# A nanobody against a Neisseriaceae colicin immunity protein

How can a binder grip a surface that is partly oily and partly charged? This site on a colicin immunity protein from Neisseriaceae mixes aromatic and aliphatic side chains with acids, an arginine and exposed backbone. Covering nonpolar surface pays, but any polar group stripped of water needs a new partner.

Target sequence: MTRTELIRLGERILAAEDDEALLEDLMAQFDRHVPHPEGSSLFFYPAGWNARSGSLADYAPTAEEVVDACLAYRPVCL

Starting nanobody: QVQLVESGGGLVQPGGSLRLSCAASGFTLRKHVMAWFRQAPGKEREGVSWLAMIGGPATYVDSVKDRFTISRHNANNTVYLQMNMLKPEDTAIYYCAAVYIGGFTSDAEDWDYWGQGTQVTVSS

Computed backbone of the complex, before any changes:
């Protein structure tokens, strides 16, 4: 899946409303094509976030930013 | 109709266990942070546990850490609170609540949806 295709998929993930089956399918498709272990969750919260890390009101990444972060991730190859 | 419904409360002896359930209808939980809050008699409502429904880590207040476990069942649009080693101080009405993840704050007044509450009583 290309970078452009992943960005369009991310835009669909961010736009999905009230259709849990669609959202699950889109997130699973995204996660299969990126090395980042948090994957599509990064559309909604930053890496390492929990309720003690603070508010998410200012977390509004573009689909492009999330995709680039996911594709730049390199797991330790052992 | 948007609705959260709690169940599983009841009377239990100290040291006992209960599992609370919260089922959502009329909306998809996947883009929400779910939480359990509780209110003991004469006290303010307090947060107990939080879970982002899209795979984030569970968070707990220190008083319940290692005794309570929050979890989700996405297929049933449901979140659970497993309560072990219950103490009399855990006696309260327990509320399930949800907020859209993009609007998350720890302030309970800003949360979008609330259940009716389920009573948990820990007494000999």
């Amino acid at each position: 899946m290309t970078r452009t295709e992943l960005i369009r998929l991310g835009e669909r993930i961010l736009a999905a409303e009230d259709d849990e089956a669609l959202l699950e399918d889109l997130m699973a498709q995204f996660d299969r094509h990126v090395p980042h272990p948090e994957g599509s969750s990064l559309f909604f919260y930053p890496a390492g976030w929990n309720a003690r890390s603070g508010s998410l009101a200012d977390y509004a990444p573009t689909a492009e930013e999330v995709v680039d972060a996911c594709l730049a991730y390199r797991p330790v190859c052992l | 109709q948007v609705q959260l419904v709690e169940s599983g409360g009841g009377l239990v002896q100290p040291g006992g266990s209960l599992r609370l359930s919260c089922a959502a209808s009329g909306f998809t939980l996947r883009k929400h942070v779910m939480a359990w809050f509780r209110q003991a008699p004469g006290k303010e409502r307090e947060g107990v546990s939080w879970l982002a429904m899209i795979g984030g880590p569970a968070t707990y207040v220190d008083s319940v850490k290692d005794r309570f476990t929050i979890s989700r069942h996405n297929a049933n649009n449901t979140v659970y609170l497993q309560m072990n080693m219950l103490k009399p101080e855990d006696t309260a009405i327990y509320y399930c609540a949800a907020v859209y993840i993009g609007g998350f704050t720890s302030d309970a007044e800003d949360w979008d949806y609330w259940g009716q509450g389920t009573q948990v009583t820990v007494s000999s």

Numbering runs sequentially along each chain, with no antibody scheme, and every edit is to the nanobody. Nothing here is measured: structures and binding effects are all computational predictions.

## A52->V/I54->V/F104->Y/S106->L

Q: Is this candidate predicted to be an improvement or a regression over the starting design?

A: An improvement. In CDR3, Y104 keeps the phenylalanine's contacts and adds a hydrogen bond to the backbone of target A51, while L106 reaches target R52 and G54, where serine had no steady contact. In CDR2, V52 gains target Y45, but the shorter V54 gives up target M27 and Y45, and binder G56 loses its hydrogen bond to Y45. No single edit can take the credit, and all four carry forward.

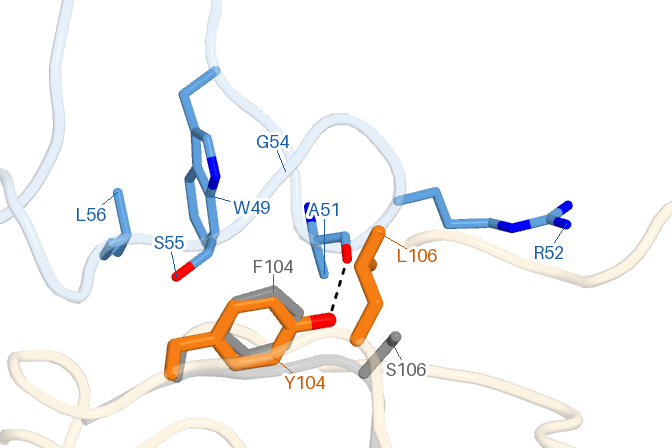
F104->Y/S106->L beside target W49, A51, R52 and L56, with old side chains gray, new ones orange and target residues blue. The close-ups each come from a single predicted structure, whose polar contacts are dashed; only those that persist from model to model count as bonds in the text.

## K31->R/Y104->K

Q: Is this variant predicted to retain less affinity than the best design so far?

A: Yes, far less, and no reliable pose emerges. K31 in CDR1 donates hydrogen bonds to the backbone of target I13, L14 and A16, an arrangement that may suit lysine's compact tip. The other edit removes the ring lying against target W49. Either could be responsible.

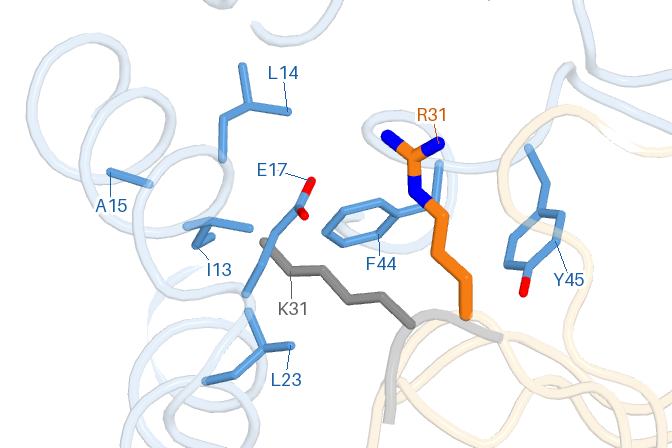
K31->R near target I13, L14, L23 and F44.

## G56->S/T59->S

Q: What is the expected effect on binding?

A: A large loss, with no dependable pose. Binder G56 only grazes target Y45, but glycine may allow a CDR2 turn that serine resists. Binder T59 rests against target N50 and R52, and serine lacks its methyl group.

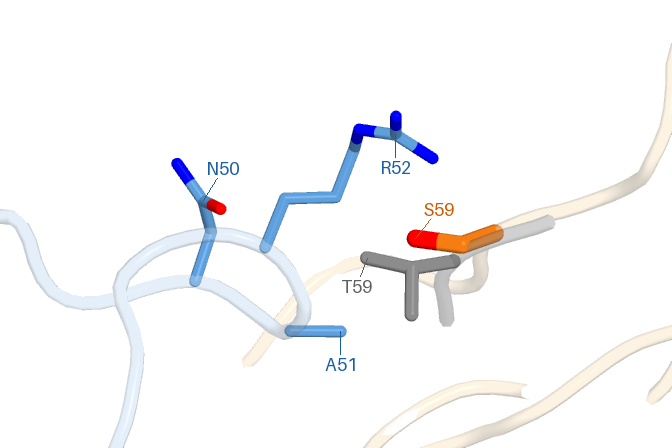
T59->S near target N50, A51 and R52.

## T59->F/L106->M

Q: In predicted binding, is this an improvement or a regression?

A: Neither; it performs about on par. Binder F59 trades target R52 for W49 and A51, while M106 keeps target R52 and exchanges G54 for S53. Binder R30 and V54 gain contacts too, without net benefit, and neither edit is kept.

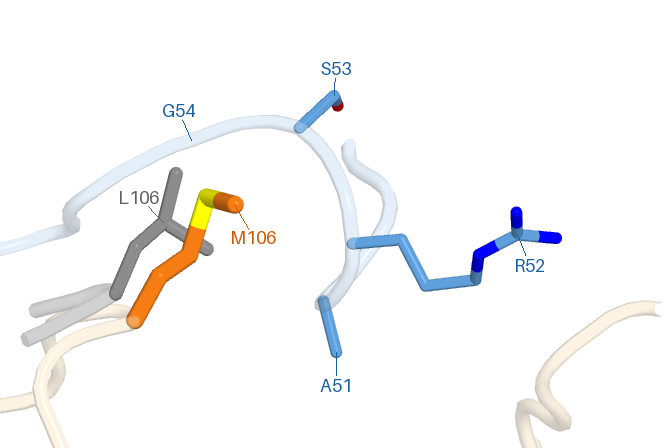
L106->M near target R52, S53 and G54.

## I101->F

Q: Does the modelled affinity fall with this edit?

A: Yes, sharply. I101 in CDR3 nestles among target F44, Y45 and L56. Phenylalanine is also hydrophobic, yet yields no reliable pose, suggesting that the space suits a branched chain better than a broad ring.

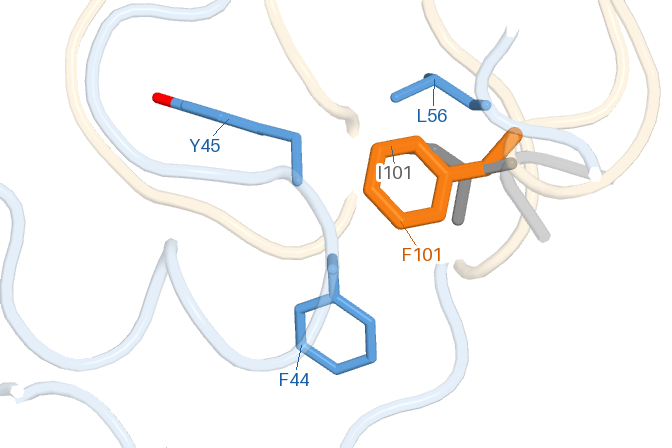
I101->F near target F44, Y45 and L56.

## I101->F/L106->F

Q: What should we expect this pair to do to binding?

A: Diminish it greatly, again without a settled pose. A second ring, replacing the leucine against target R52 and G54, does not rescue I101->F. We learn little about binder position 106 itself.

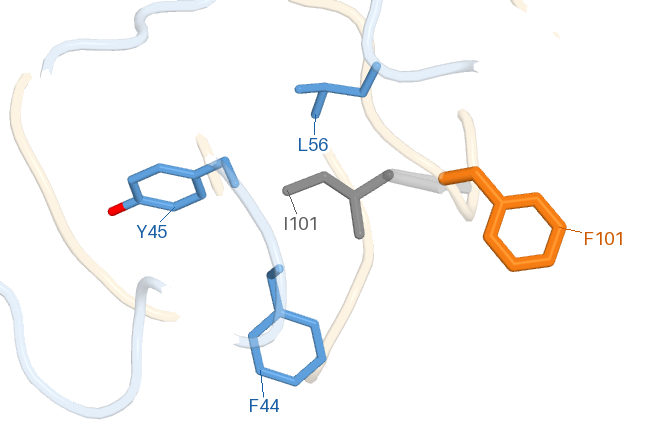
I101->F laid onto the earlier design's pose, near target F44, Y45 and L56.

## G55->D

Q: Does the prediction make this an improvement or a regression?

A: An improvement, and the edit carries forward. The CDR2 glycine has no steady contact, whereas aspartate leans on target Y45 and hydrogen-bonds to it, probably accepting from the hydroxyl. Binder R30 also gains a salt bridge to target E24 and V54 reaches target M27, although T59 loses target N50.

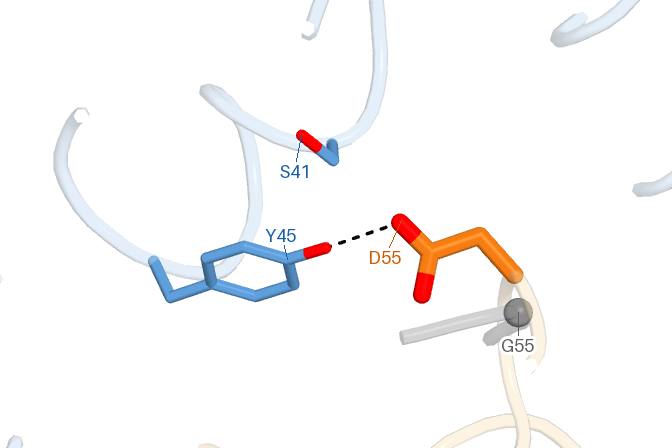
G55->D near target S41 and Y45.

## Y100->T

Q: Is less affinity predicted here than for the best design so far?

A: Yes, much less, and the pose becomes uncertain. Binder Y100 has no steady target contact, so contacts do not explain this. Perhaps its ring supports the shape of CDR3.

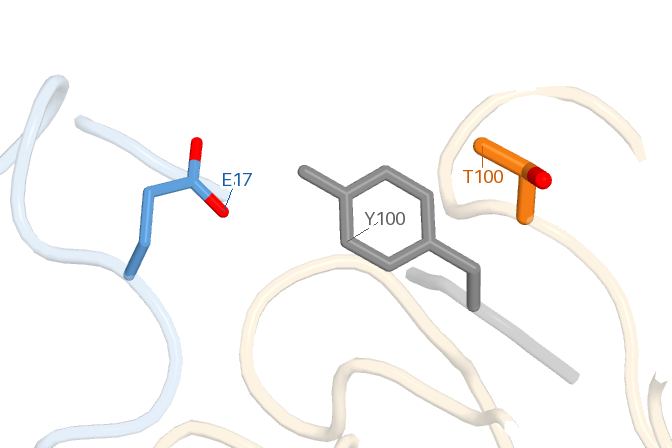
Y100->T near target E17.

## D55->E/T59->A/Y104->F/L106->F

Q: How is binding expected to respond?

A: It drops steeply, with no trustworthy pose. The edits lengthen the acid facing target Y45, trim one contact with target R52, enlarge another, and remove the hydroxyl that likely bonds to target A51. The starting design does find a pose with F104, so we cannot simply blame the hydroxyl.

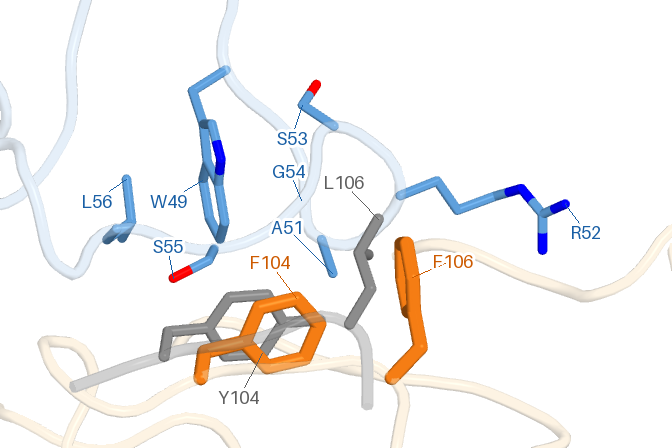
Y104->F/L106->F near target W49, A51, R52 and G54.

## R30->N

Q: Is this a computed improvement or a regression?

A: A large regression, with no clear pose. R30 in CDR1 lies along target E20, L23 and E24 and forms a salt bridge with E24. Short, neutral asparagine probably offers too little reach, and it cannot pair charges.

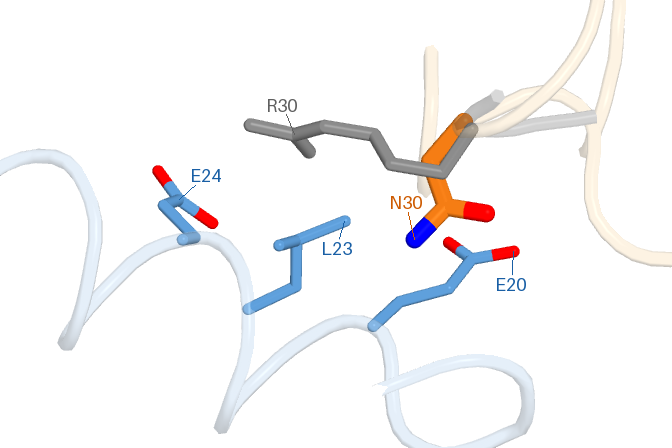
R30->N laid onto the earlier design's pose, near target E20, L23 and E24.

## W50->A/T105->S

Q: Is this candidate predicted to hold the target less tightly?

A: Yes, far less, and it has no dependable pose. Binder W50 covers target A51 and R52, while T105 only brushes target S55. Losing the large indole is the likelier cause, though neither edit is tested alone.

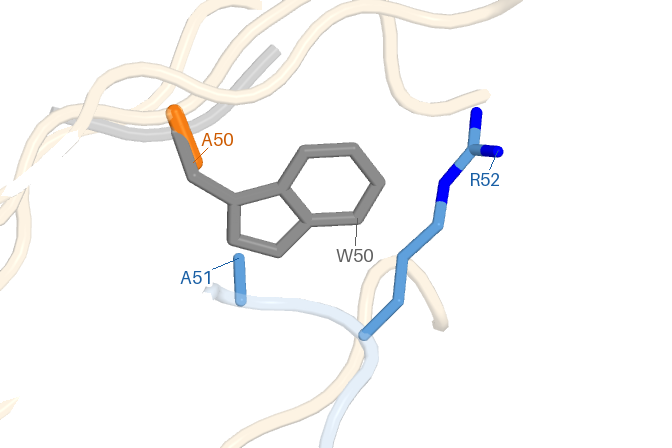
W50->A near target A51 and R52.

## Y104->R

Q: What effect on binding is expected?

A: A severe weakening, with no reliable pose. Binder Y104 fits against target W49, A51 and L56, while its backbone bonds to target S55 and L56. A flexible cation probably cannot fill that space as a ring does.

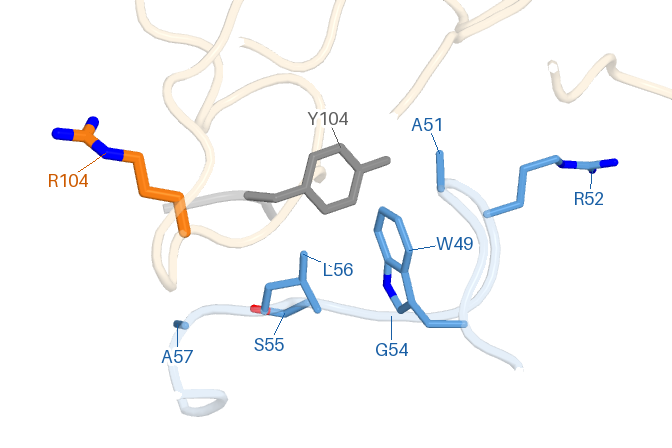
Y104->R laid onto the earlier design's pose, near target W49, A51, S55 and L56.

## Y104->N

Q: Does the model show an improvement or a regression?

A: A large regression, again with an uncertain pose. Asparagine can hydrogen-bond and has no charge, but offers little surface to target W49 and L56. Together with the arginine result, this points to the ring as what matters.

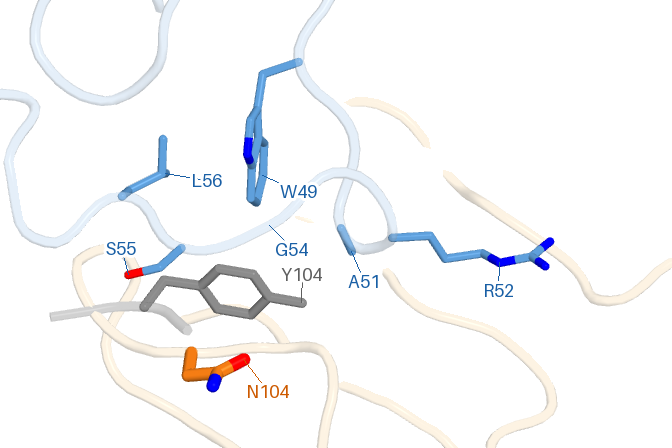
Y104->N near target W49, A51 and L56.

## T28->K/L29->I

Q: Does this variant retain less predicted affinity?

A: No, about the same. In CDR1, T28 rests on target E20, whereas K28 only skims target D18, and I29 loses leucine's faint touch on E20. Binder R30 also loses its salt bridge to target E24, so that bridge seems dispensable here. Neither edit is kept.

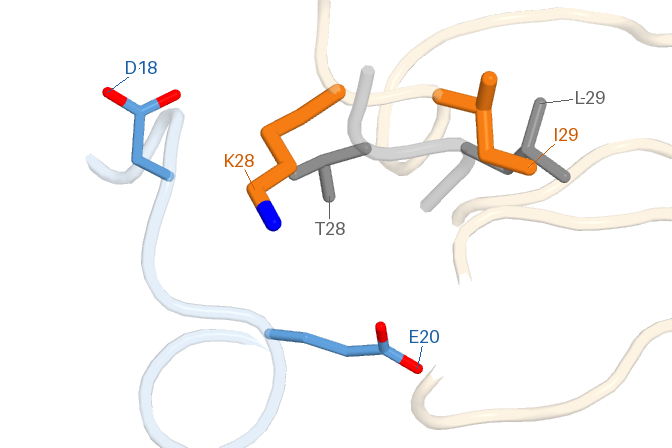
T28->K/L29->I near target D18 and E20.

## P57->L/V99->I

Q: What is this pair expected to do to binding?

A: Enhance it, and both edits carry forward. Binder P57 scarcely meets target Y45, but leucine spreads across target Y45, W49 and N50. Framework D62 also gains a salt bridge to target R52. Binder position 99 has no steady contact before or after, so leucine is the likelier contributor, although it is not isolated.

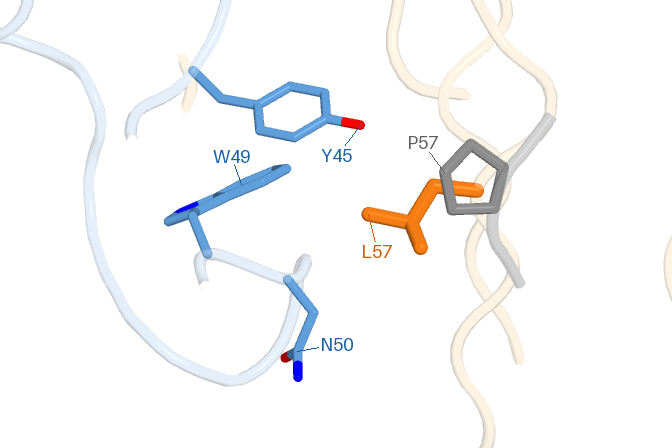
P57->L near target Y45, W49 and N50.

## R30->K/V52->P/T59->Y/G102->Y

Q: Is an improvement or a regression predicted?

A: A large regression. Binder K30 loses the salt bridge to target E24, and P52 still touches target W49. Both tyrosines add contacts, Y59 with target N50 and A51, and Y102 with target F43 and F44. However, binder L57 leaves target Y45 and W49, and V54 leaves target M27. Disturbed CDR2 packing may outweigh the additions.

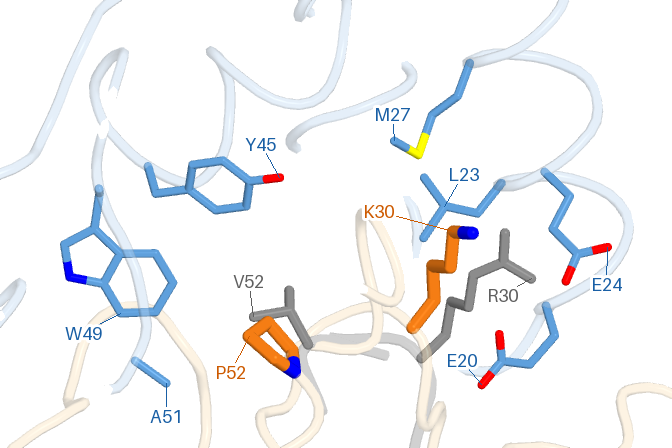
R30->K/V52->P near target E20, L23, E24 and W49.

## K31->R/V52->A/D55->G/A108->P

Q: Does this candidate keep less modelled affinity than the best design so far?

A: Yes, far less. Binder R31 preserves the backbone hydrogen bonds but no longer lies against target L23 and F44. Binder A52 shifts from target W49 to Y45, G55 forfeits the hydrogen bond to Y45, and I101 slips from target F44 to Y45. P108, like the alanine, has no steady contact. Several losses probably add up.

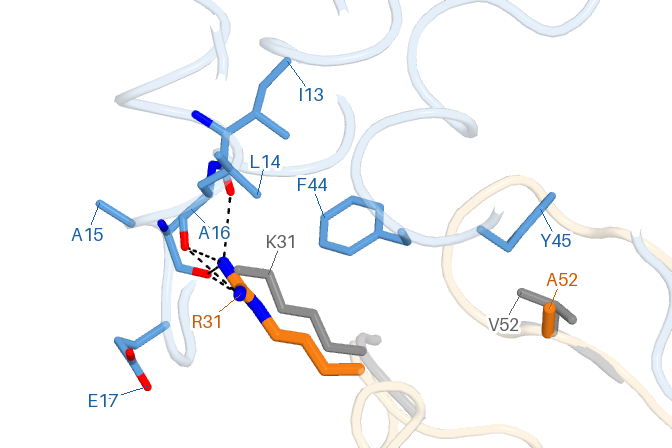
K31->R/V52->A near target I13, L14, A16, F44 and Y45.

## V54->R

Q: What change in binding should we expect?

A: A large decrease. Binder R54 keeps valine's contacts with target M27 and F44 and adds target L23. But binder K31 loses L23 and its hydrogen bonds to target I13 and L14. The arginine seems to crowd the lysine while bringing charge into an oily patch.

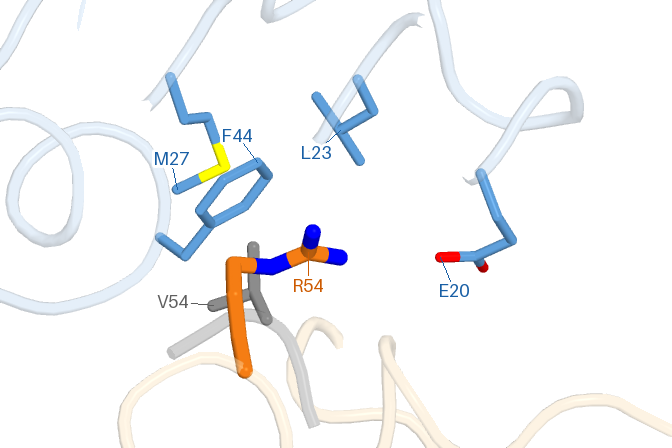
V54->R near target L23, M27 and F44.

## What this target wants

The best design overall carries A52->V/I54->V/G55->D/P57->L/V99->I/F104->Y/S106->L. It is predicted to bind far better than the start, with moderate confidence in the modelled interface.

Final nanobody: QVQLVESGGGLVQPGGSLRLSCAASGFTLRKHVMAWFRQAPGKEREGVSWLVMVDGLATYVDSVKDRFTISRHNANNTVYLQMNMLKPEDTAIYYCAAIYIGGYTLDAEDWDYWGQGTQVTVSS

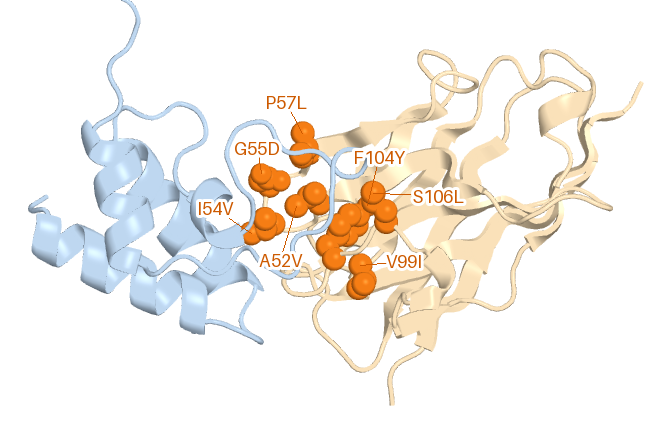
The final complex, with the target pale blue, the binder pale orange and side chains that differ from the start as orange spheres.

In CDR1, the predictions favor a long arginine at 30 along the target's acidic helix, and lysine at 31 against the backbone of target I13, L14 and A16. In CDR2, they favor tryptophan at 50, small nonpolar side chains at 52 and 54, aspartate at 55 for target Y45, and leucine at 57 across target Y45 and W49. Framework D62 supplies an acid for target R52.

In CDR3, they favor isoleucine at 101 against target F44 and L56, an aromatic ring at 104 against target W49, and a medium-sized nonpolar chain at 106. Preferences drawn from grouped edits are less certain than those from single ones.

The predictions argue against phenylalanine at binder position 101, arginine at 54, asparagine at 30, and replacing the ring at 100 or 104 with a nonaromatic polar residue. Extra contacts appear to help only when the neighboring ones survive.